# A nanobody against an EthD domain-containing protein

The target was an EthD domain-containing protein from a Gammaproteobacteria bacterium.

Target sequence: MAKYLFLAFTNPRSAAQEDEFNQWYTQNHVVDVLNVPGFVSARRFRLAPAQFPLADQAHTLRYLALYEMETDDPAATLREVVARVGTADMQYINAFDMDTLQASLFEEIMPLVQAREVQRPPRT

Starting nanobody, numbered sequentially along the chain: EVQLVESGGGVVQPGGSLRLSCVASRIPYGLAMMAWYRQTPGNQRDWLATILNGGYTDYADSVKGRFTVSRDNAKNTVYLQMNSLRPEDTALYYCRDRLTGYWGQGTLVTVSS

Co-folded model of the target and the binder:
Amino acid sequence: MAKYLFLAFTNPRSAAQEDEFNQWYTQNHVVDVLNVPGFVSARRFRLAPAQFPLADQAHTLRYLALYEMETDDPAATLREVVARVGTADMQYINAFDMDTLQASLFEEIMPLVQAREVQRPPRT
Amino acid sequence: EVQLVESGGGVVQPGGSLRLSCVASRIPYGLAMMAWYRQTPGNQRDWLATILNGGYTDYADSVKGRFTVSRDNAKNTVYLQMNSLRPEDTALYYCRDRLTGYWGQGTLVTVSS
């Protein structure tokens, strides 16, 4: 019952294909990933104009797909994703820039904490 | 260890054709996500083509319509068919397994009159 985040950082192939990329990703690709056993939820994000001001951050990947993954064998779950890539179970389109794709798996080390659960009382 | 060996490079006149091969061994994910790149001296490696499981292919605009990527899973081999070659296609050509990050040693293609 280990919990993970699988993060896929992506770009469209070109600015002209960005709408096609987003429609395909949200309507088709997210569903194909969620059909892999062990994936439990998904959300998508776009790189925001406002960023934390650290020097030397390139910010070259403009989209994030965030998946929650729950599995006893994360390596096997990810191997199933690899097995489906480009097949009928997970088809791709030319609007997706496969060459710049970066993906990372993060293991949960702290459960969800709500801000209201940890607010300090006012000091006197 | 993953090993990728490119072959089929050589000297060809403009308008000619070459077929490159990339033989893979000990590749833990098979040929699931394979790509071709090329490099000229002093420059970064440029992506040319990708082939995925199920036969999906994609190409850089500079080679689309002239280059075709394919594979033979029984031989653990990926191919790049290069037609209508131009002098600007002169480069060292590499295959790469995107799932392990391993590169081959490259094969040289020279297009000259």

All structures and binding outcomes here are computer predictions, with designs judged by a model's score for the interface and nothing measured.

## The CDR3 and CDR1 loops

The first trial put isoleucine in place of Arg98, in the nanobody's CDR3, and gave a far poorer predicted binder than the starting design. Consider what that arginine had been doing. It lay against the target's Asp99 and made hydrogen bonds to the target backbone at Met98, Asp99 and Leu101. Isoleucine is short and branched, and its side chain has no hydrogen-bond donors. With it, the model could not place the nanobody reliably, so the starting design remained the current lead.

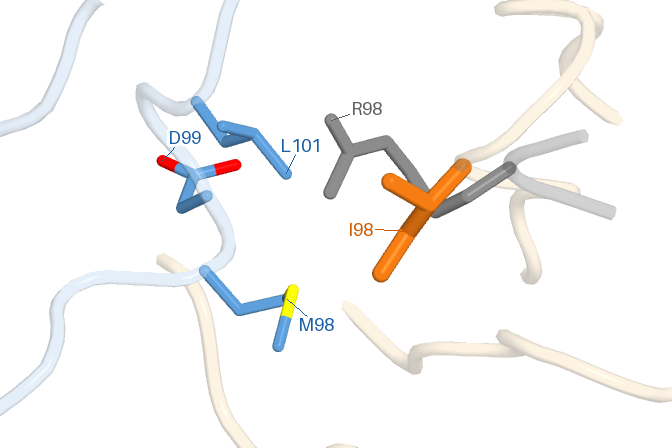
Isoleucine in place of the nanobody's Arg98, near the target's Met98, Asp99 and Leu101, with the old side chain gray, the new one orange and target residues blue. In every panel, a dashed line is a polar contact in that particular model; a bond that most other predictions lack is treated as absent in the text.

Trial 2 tried methionine in place of Ala32, in CDR1. Predicted affinity was much lower. The alanine had only grazed Val82, on a target helix, and the mutant gave no trustworthy complex to inspect. Perhaps there was no room for a long side chain, either against the helix or within the loop itself.

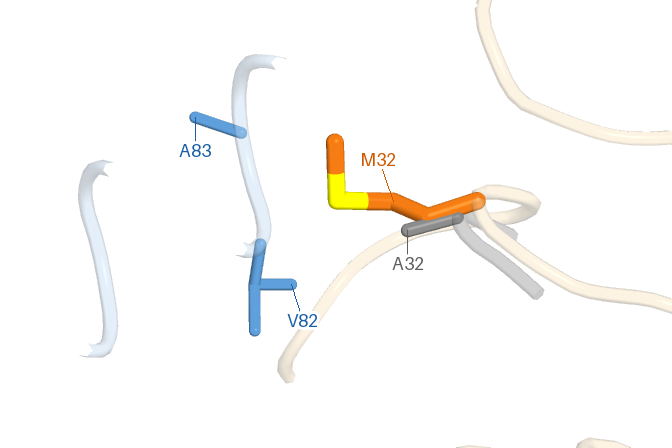
Methionine in place of the nanobody's Ala32, with the target's Val82 and Ala83.

Trial 3 returned to CDR3 with histidine in place of Arg98, which was computed to be strongly unfavorable. No dependable binding mode emerged. Histidine can donate a hydrogen bond, but it is shorter than arginine and usually neutral, so it probably could not span the same stretch of target backbone.

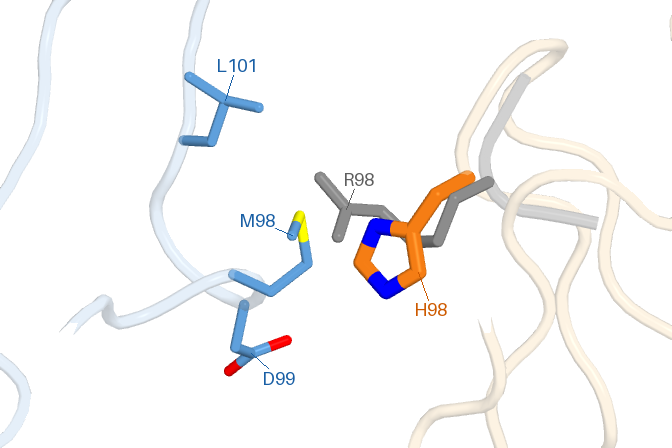
Histidine in place of the nanobody's Arg98, beside the target's Met98, Asp99 and Leu101.

With leucine in place of Arg98, trial 4 was far inferior by the score, and the arrangement of the two proteins was again uncertain. Leucine could imitate arginine's hydrocarbon stem, but not its charged tip. Taken together, the three replacements suggested that this site needed reach and several donors, with positive charge a likely asset beside the target's acidic Asp99.

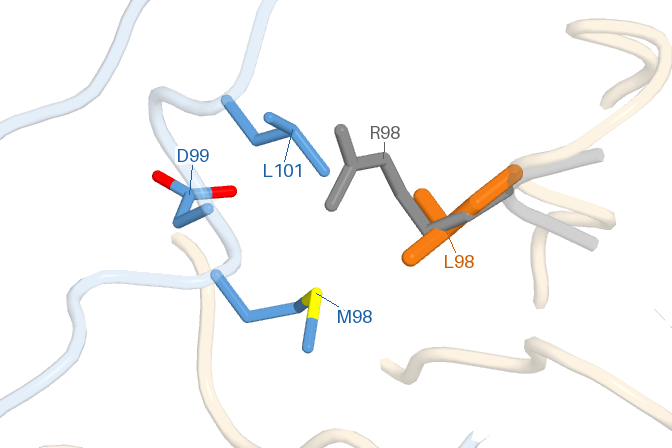
Leucine in place of the nanobody's Arg98, shown with the target's Met98, Asp99 and Leu101.

## Along CDR2

Now let us move to CDR2. Trial 5, with phenylalanine in place of Leu52, was expected to be a much weaker binder. The leucine had nestled among the target's Val85, Gly86, Tyr92 and Met98, a largely nonpolar patch. Phenylalanine is nonpolar too, yet it left the model without a convincing complex. The likely difficulty was fitting a broad, rigid ring into that space.

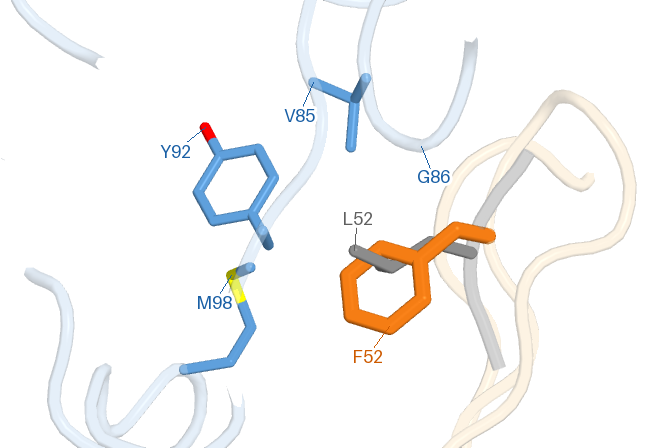
Phenylalanine in place of the nanobody's Leu52, among the target's Val85, Gly86, Tyr92 and Met98.

Serine in place of Gly54, in trial 6, lowered predicted affinity sharply. The glycine had made only glancing contact with the target's Gly86 and Thr87, and the serine version could not be docked with any certainty. Glycine can adopt backbone angles that strain other residues, so its role may have been to let CDR2 turn.

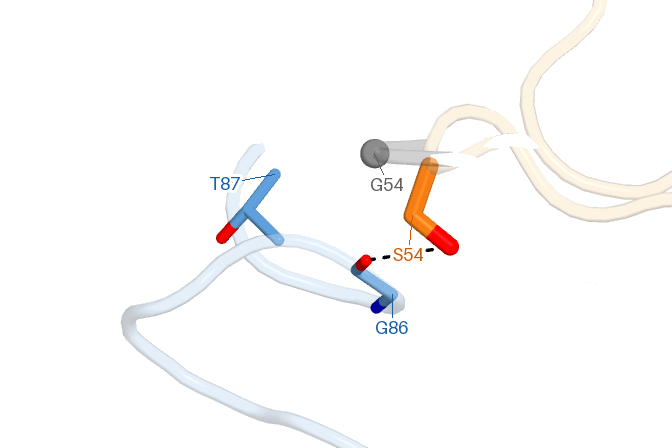
Serine in place of the nanobody's Gly54, next to the target's Gly86 and Thr87.

In trial 7, isoleucine in place of Leu52 made a far poorer predicted binder. The leucine's fit against the target's Val85, Gly86, Tyr92 and Met98 gave way to an uncertain placement of the whole nanobody. These two side chains have the same atoms, but isoleucine branches closer to the backbone, which pointed to shape as the issue.

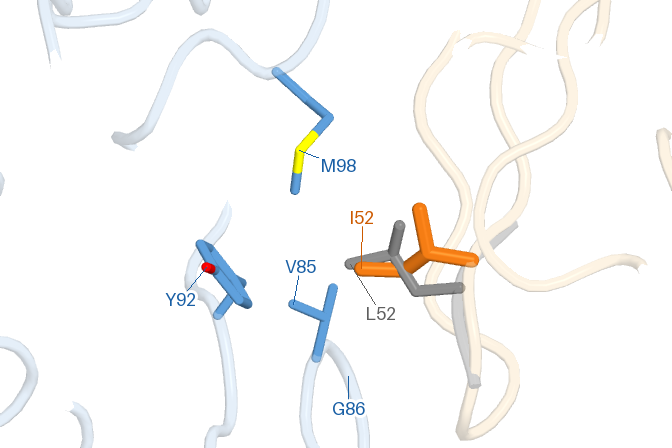
Isoleucine in place of the nanobody's Leu52, with the target's Val85, Gly86, Tyr92 and Met98.

Trial 8 introduced proline in place of Asp58, and the mutation was computed to be highly unfavorable. The aspartate had formed a salt bridge with the target's Arg13 and rested against its Asn94. The mutant yielded no reliable structure of the complex. Proline removes the charge, but it also restricts the backbone and takes away an amide hydrogen, so the trial could not tell us which change mattered.

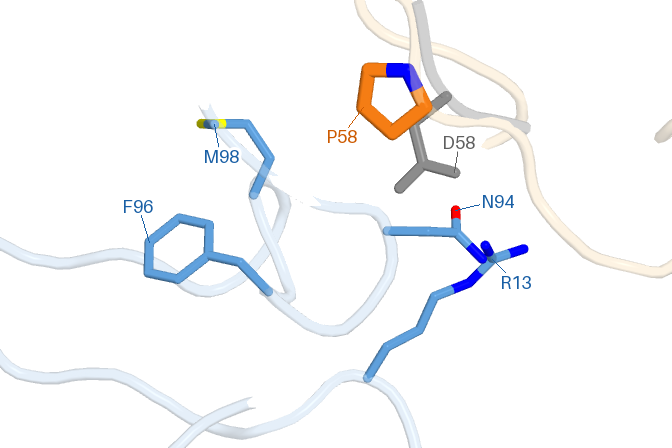
Proline in place of the nanobody's Asp58, near the target's Arg13, Asn94, Phe96 and Met98.

## Around the target's Tyr92 and Met98

Trial 9 put phenylalanine in place of Tyr56, also in CDR2, and produced a better predicted binder. The tyrosine had leaned on the target's Tyr92 and Ile93, with hydrogen bonds to the backbone of Ile93 and Asn94 and to the Asn94 side chain. Phenylalanine gave up those bonds and packed against all three residues. Meanwhile, the backbone of the nanobody's Thr57 gained a hydrogen bond to Asn94.

Why might losing a hydroxyl help? A polar group must shed water to enter an interface, and its new bonds do not always repay that cost. The plain ring may also have let CDR2 settle more comfortably against the target loop. The Phe56 design became the current lead.

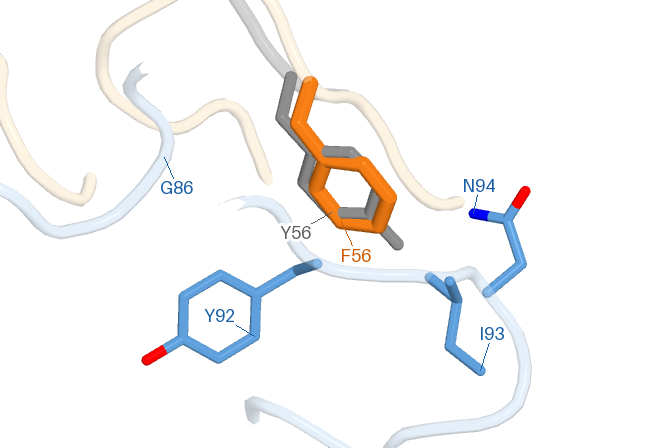
Phenylalanine in place of the nanobody's Tyr56, with the target's Gly86, Tyr92, Ile93 and Asn94.

Isoleucine in place of Phe56, in trial 10, was far inferior to that lead by the score. Where the ring had covered the target's Tyr92, Ile93 and Asn94, there was now no well-defined complex. Being hydrophobic was apparently not enough, and the flat aromatic face probably mattered.

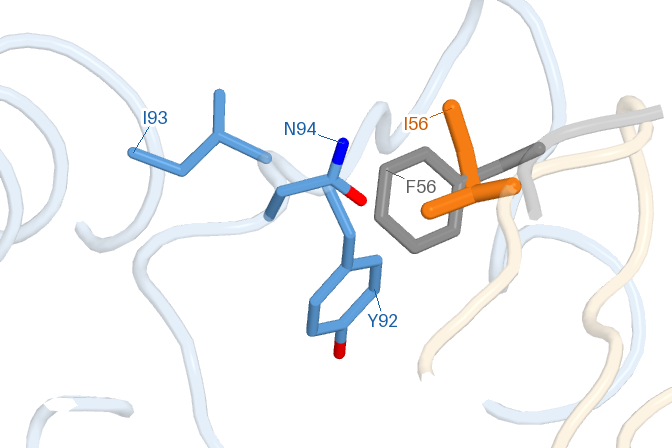
Isoleucine in place of the nanobody's Phe56, beside the target's Tyr92, Ile93 and Asn94.

Trial 11 went back to CDR1 with phenylalanine in place of Met33, and predicted affinity was essentially unchanged. Both side chains sat against the target's Met98. This spot seemed to accept either a flexible chain or a ring as its nonpolar partner. The current lead kept its methionine.

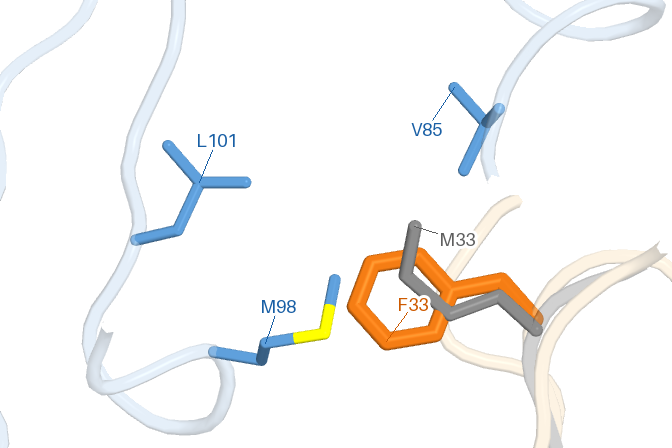
Phenylalanine in place of the nanobody's Met33, near the target's Val85, Met98 and Leu101.

For trial 12, isoleucine in place of Leu52 was tested on the design carrying Phe56. It was expected to be a weaker binder than the current lead. This time there was a complex to examine, and isoleucine touched the same target residues as leucine: Val85, Gly86, Tyr92 and Met98. The losses came elsewhere, as the nanobody's Tyr37 stopped packing against the target's Asp99, and its Asp58 against the target's Asn94. A small change of shape may have shifted how the whole nanobody sat.

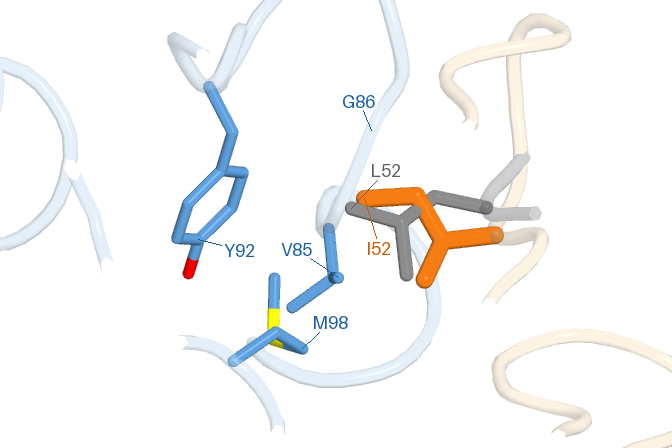
Isoleucine in place of Leu52 in the Phe56 nanobody, with the target's Val85, Gly86, Tyr92 and Met98.

## The CDR2 turn and its flanks

In trial 13, glutamate in place of Gly55 was computed to be favorable. The glycine had no consistent contact with the target, and the glutamate merely brushed the target's Gly86. Nearby, the nanobody's Asn53 recovered a hydrogen bond to the backbone of the target's Ala83, one seen in the starting design. Direct contact explained little here, though replacing a flexible glycine may have steadied the turn. This design, with both Glu55 and Phe56, became the current lead.

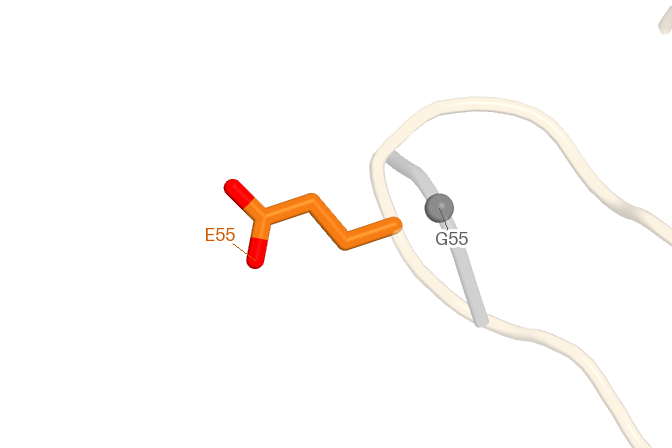
Glutamate in place of the nanobody's Gly55, with no target residue near enough to be drawn.

Trial 14 put serine in place of Gly54 on this new background, and the result was a much poorer predicted binder. Like the glycine, serine only skimmed the target's Gly86 and Thr87, so the contacts did not account for the drop. Seeing it in two backgrounds strengthened the inference that the turn needed glycine at this particular position.

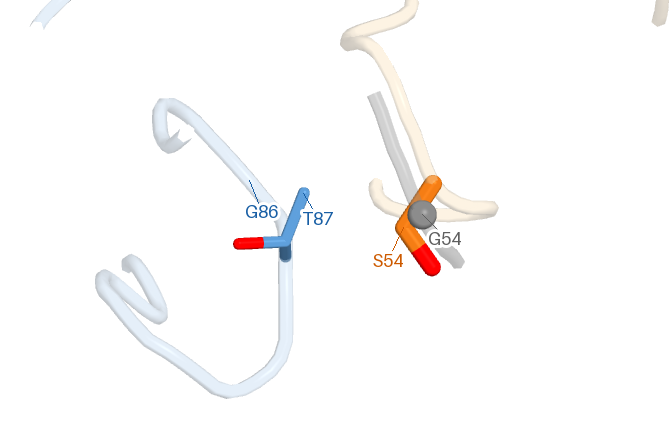
Serine in place of Gly54 in the Glu55 and Phe56 nanobody, near the target's Gly86 and Thr87.

With tryptophan in place of Phe56, trial 15 had lower predicted affinity. The larger ring still lay against the target's Tyr92 and Ile93, reached its Met98, and made a hydrogen bond to the Tyr92 backbone. The nanobody's Asn53 also came to rest on the target's Thr87. But the ring's packing against the target's Asn94 was gone. Notice that added contacts did not ensure a better score, perhaps because the bulkier ring fitted the loop less well.

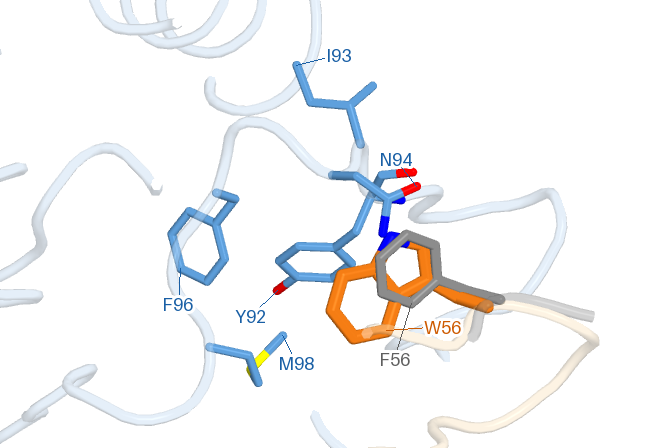
Tryptophan in place of the nanobody's Phe56, among the target's Tyr92, Ile93, Asn94, Phe96 and Met98.

Trial 16, methionine in place of Leu52, was inferior by the score. Methionine met the same target residues, Val85, Gly86, Tyr92 and Met98, so the contacts alone gave no explanation. Its flexible chain may have filled the space less snugly. Along with phenylalanine and isoleucine, it suggested a site suited to leucine's particular shape.

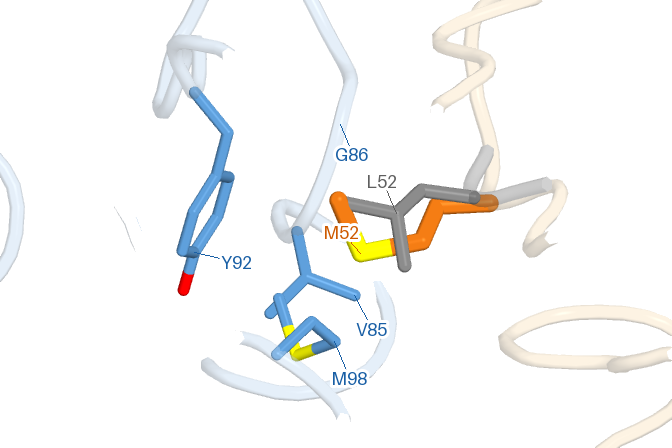
Methionine in place of the nanobody's Leu52, facing the target's Val85, Gly86, Tyr92 and Met98.

## Facing the target's Arg13 and Asn94

Tyrosine in place of Asp58, in trial 17, was expected to be a far weaker binder. In the current lead, the aspartate formed a salt bridge with the target's Arg13, and both packed against and hydrogen-bonded to its Asn94. Tyrosine spread across the target's Arg13, Ile93, Asn94 and Met98 and bonded to the Ile93 backbone. It gave up both of aspartate's polar interactions, and the nanobody's Thr57 lost its backbone bond to Asn94. The ring may have wedged CDR2 out of position.

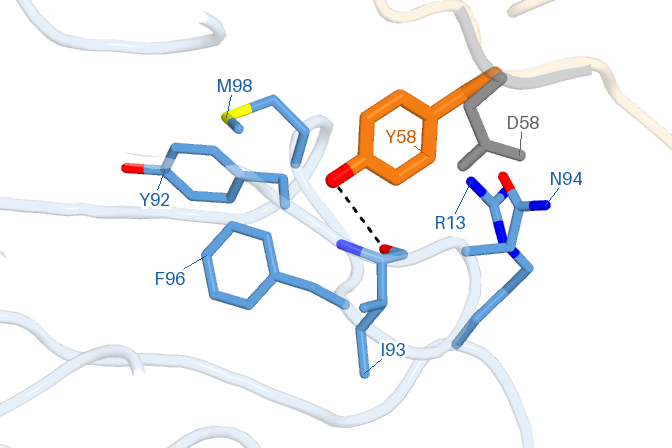
Tyrosine in place of the nanobody's Asp58, with the target's Arg13, Tyr92, Ile93, Asn94, Phe96 and Met98.

Trial 18 used methionine in place of Asp58 and was computed to be about neutral, leaving the current lead as it was. Methionine kept only the packing against the target's Asn94. The salt bridge and the side-chain hydrogen bond disappeared, as did the bond from the nanobody's Thr57. So the salt bridge was not indispensable in the model, and nonpolar contact may have made up for it.

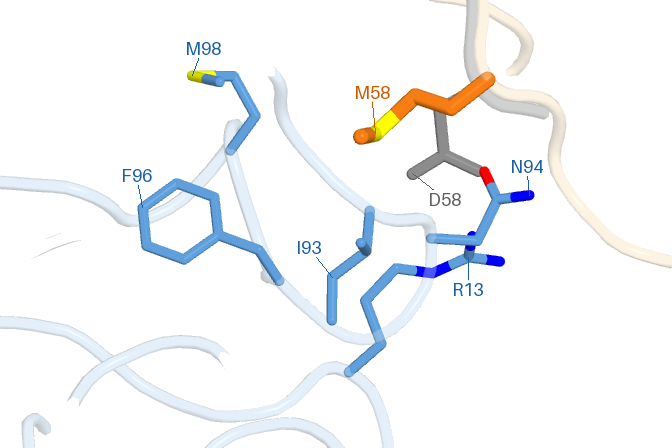
Methionine in place of the nanobody's Asp58, near the target's Arg13, Ile93, Asn94, Phe96 and Met98.

In trial 19, serine in place of Asp58 brought predicted affinity far lower. Serine retained a hydrogen bond to the target's Asn94, but neither packed against it nor paired with Arg13. The nanobody's Thr57 bond vanished again, though the methionine result showed that this loss alone could not explain the drop. One reading of the series was that position 58 had to pack against Asn94 without a bulky ring or a constrained backbone.

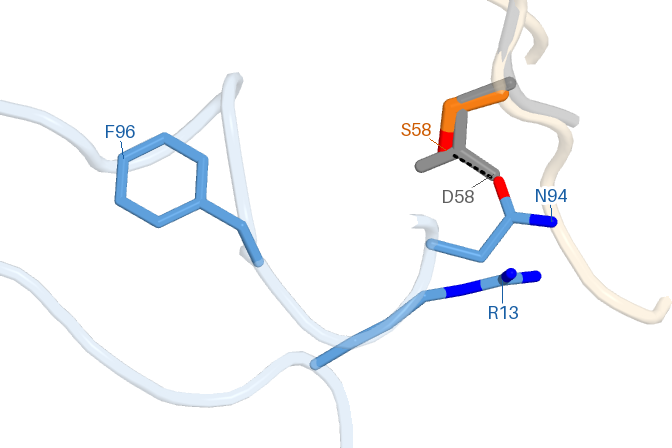
Serine in place of the nanobody's Asp58, beside the target's Arg13, Asn94 and Phe96.

## What the target wants from a binder

The best design overall came from trial 13, with glutamate in place of Gly55 and phenylalanine in place of Tyr56. It was a far better predicted binder than the starting nanobody, although the model had only moderate confidence in its interface.

Final sequence: EVQLVESGGGVVQPGGSLRLSCVASRIPYGLAMMAWYRQTPGNQRDWLATILNGEFTDYADSVKGRFTVSRDNAKNTVYLQMNSLRPEDTALYYCRDRLTGYWGQGTLVTVSS

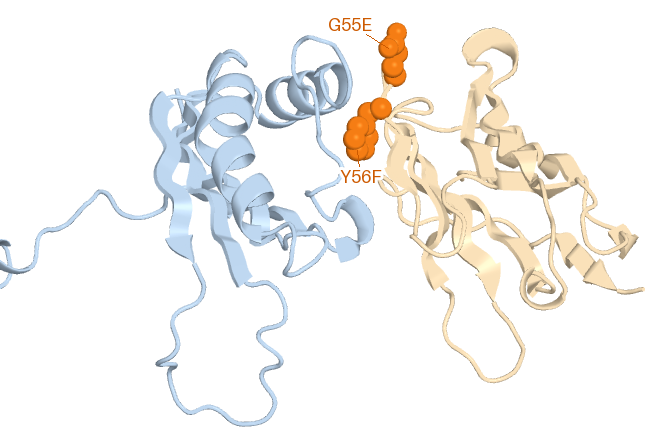
The whole final complex, with the target pale blue, the nanobody pale orange and the side chains that differ from the start as orange spheres.

So what did the predictions favor? In CDR3, they favored arginine at 98, long enough to bond with the target backbone at Met98, Asp99 and Leu101. In CDR2, they favored leucine at 52 for the patch formed by the target's Val85, Gly86, Tyr92 and Met98, and phenylalanine at 56 along its Tyr92, Ile93 and Asn94. Between those two, the turn did best with glycine at 54 and glutamate at 55. There was some freedom at nanobody position 58, where aspartate or methionine served against the target's Asn94, and at 33, where methionine or phenylalanine served against its Met98.

Other nanobody residues contributed to the modelled interface but were never varied. Tyr29 and Leu99 packed against the target's Val82, and Asn53 bonded to the target backbone at Val82, Ala83 and Val85. The framework residues Tyr37 and Trp47 met the target's Asp99, with Trp47 also touching its Arg13.

The predictions argued against shorter, uncharged side chains at nanobody position 98, methionine at 32, serine at 54, and proline, serine or tyrosine at 58. They also disfavored hydrophobic swaps that changed the shape at 52 or 56. Above all, they favored side chains that fitted their sites closely, even when an alternative offered more contacts.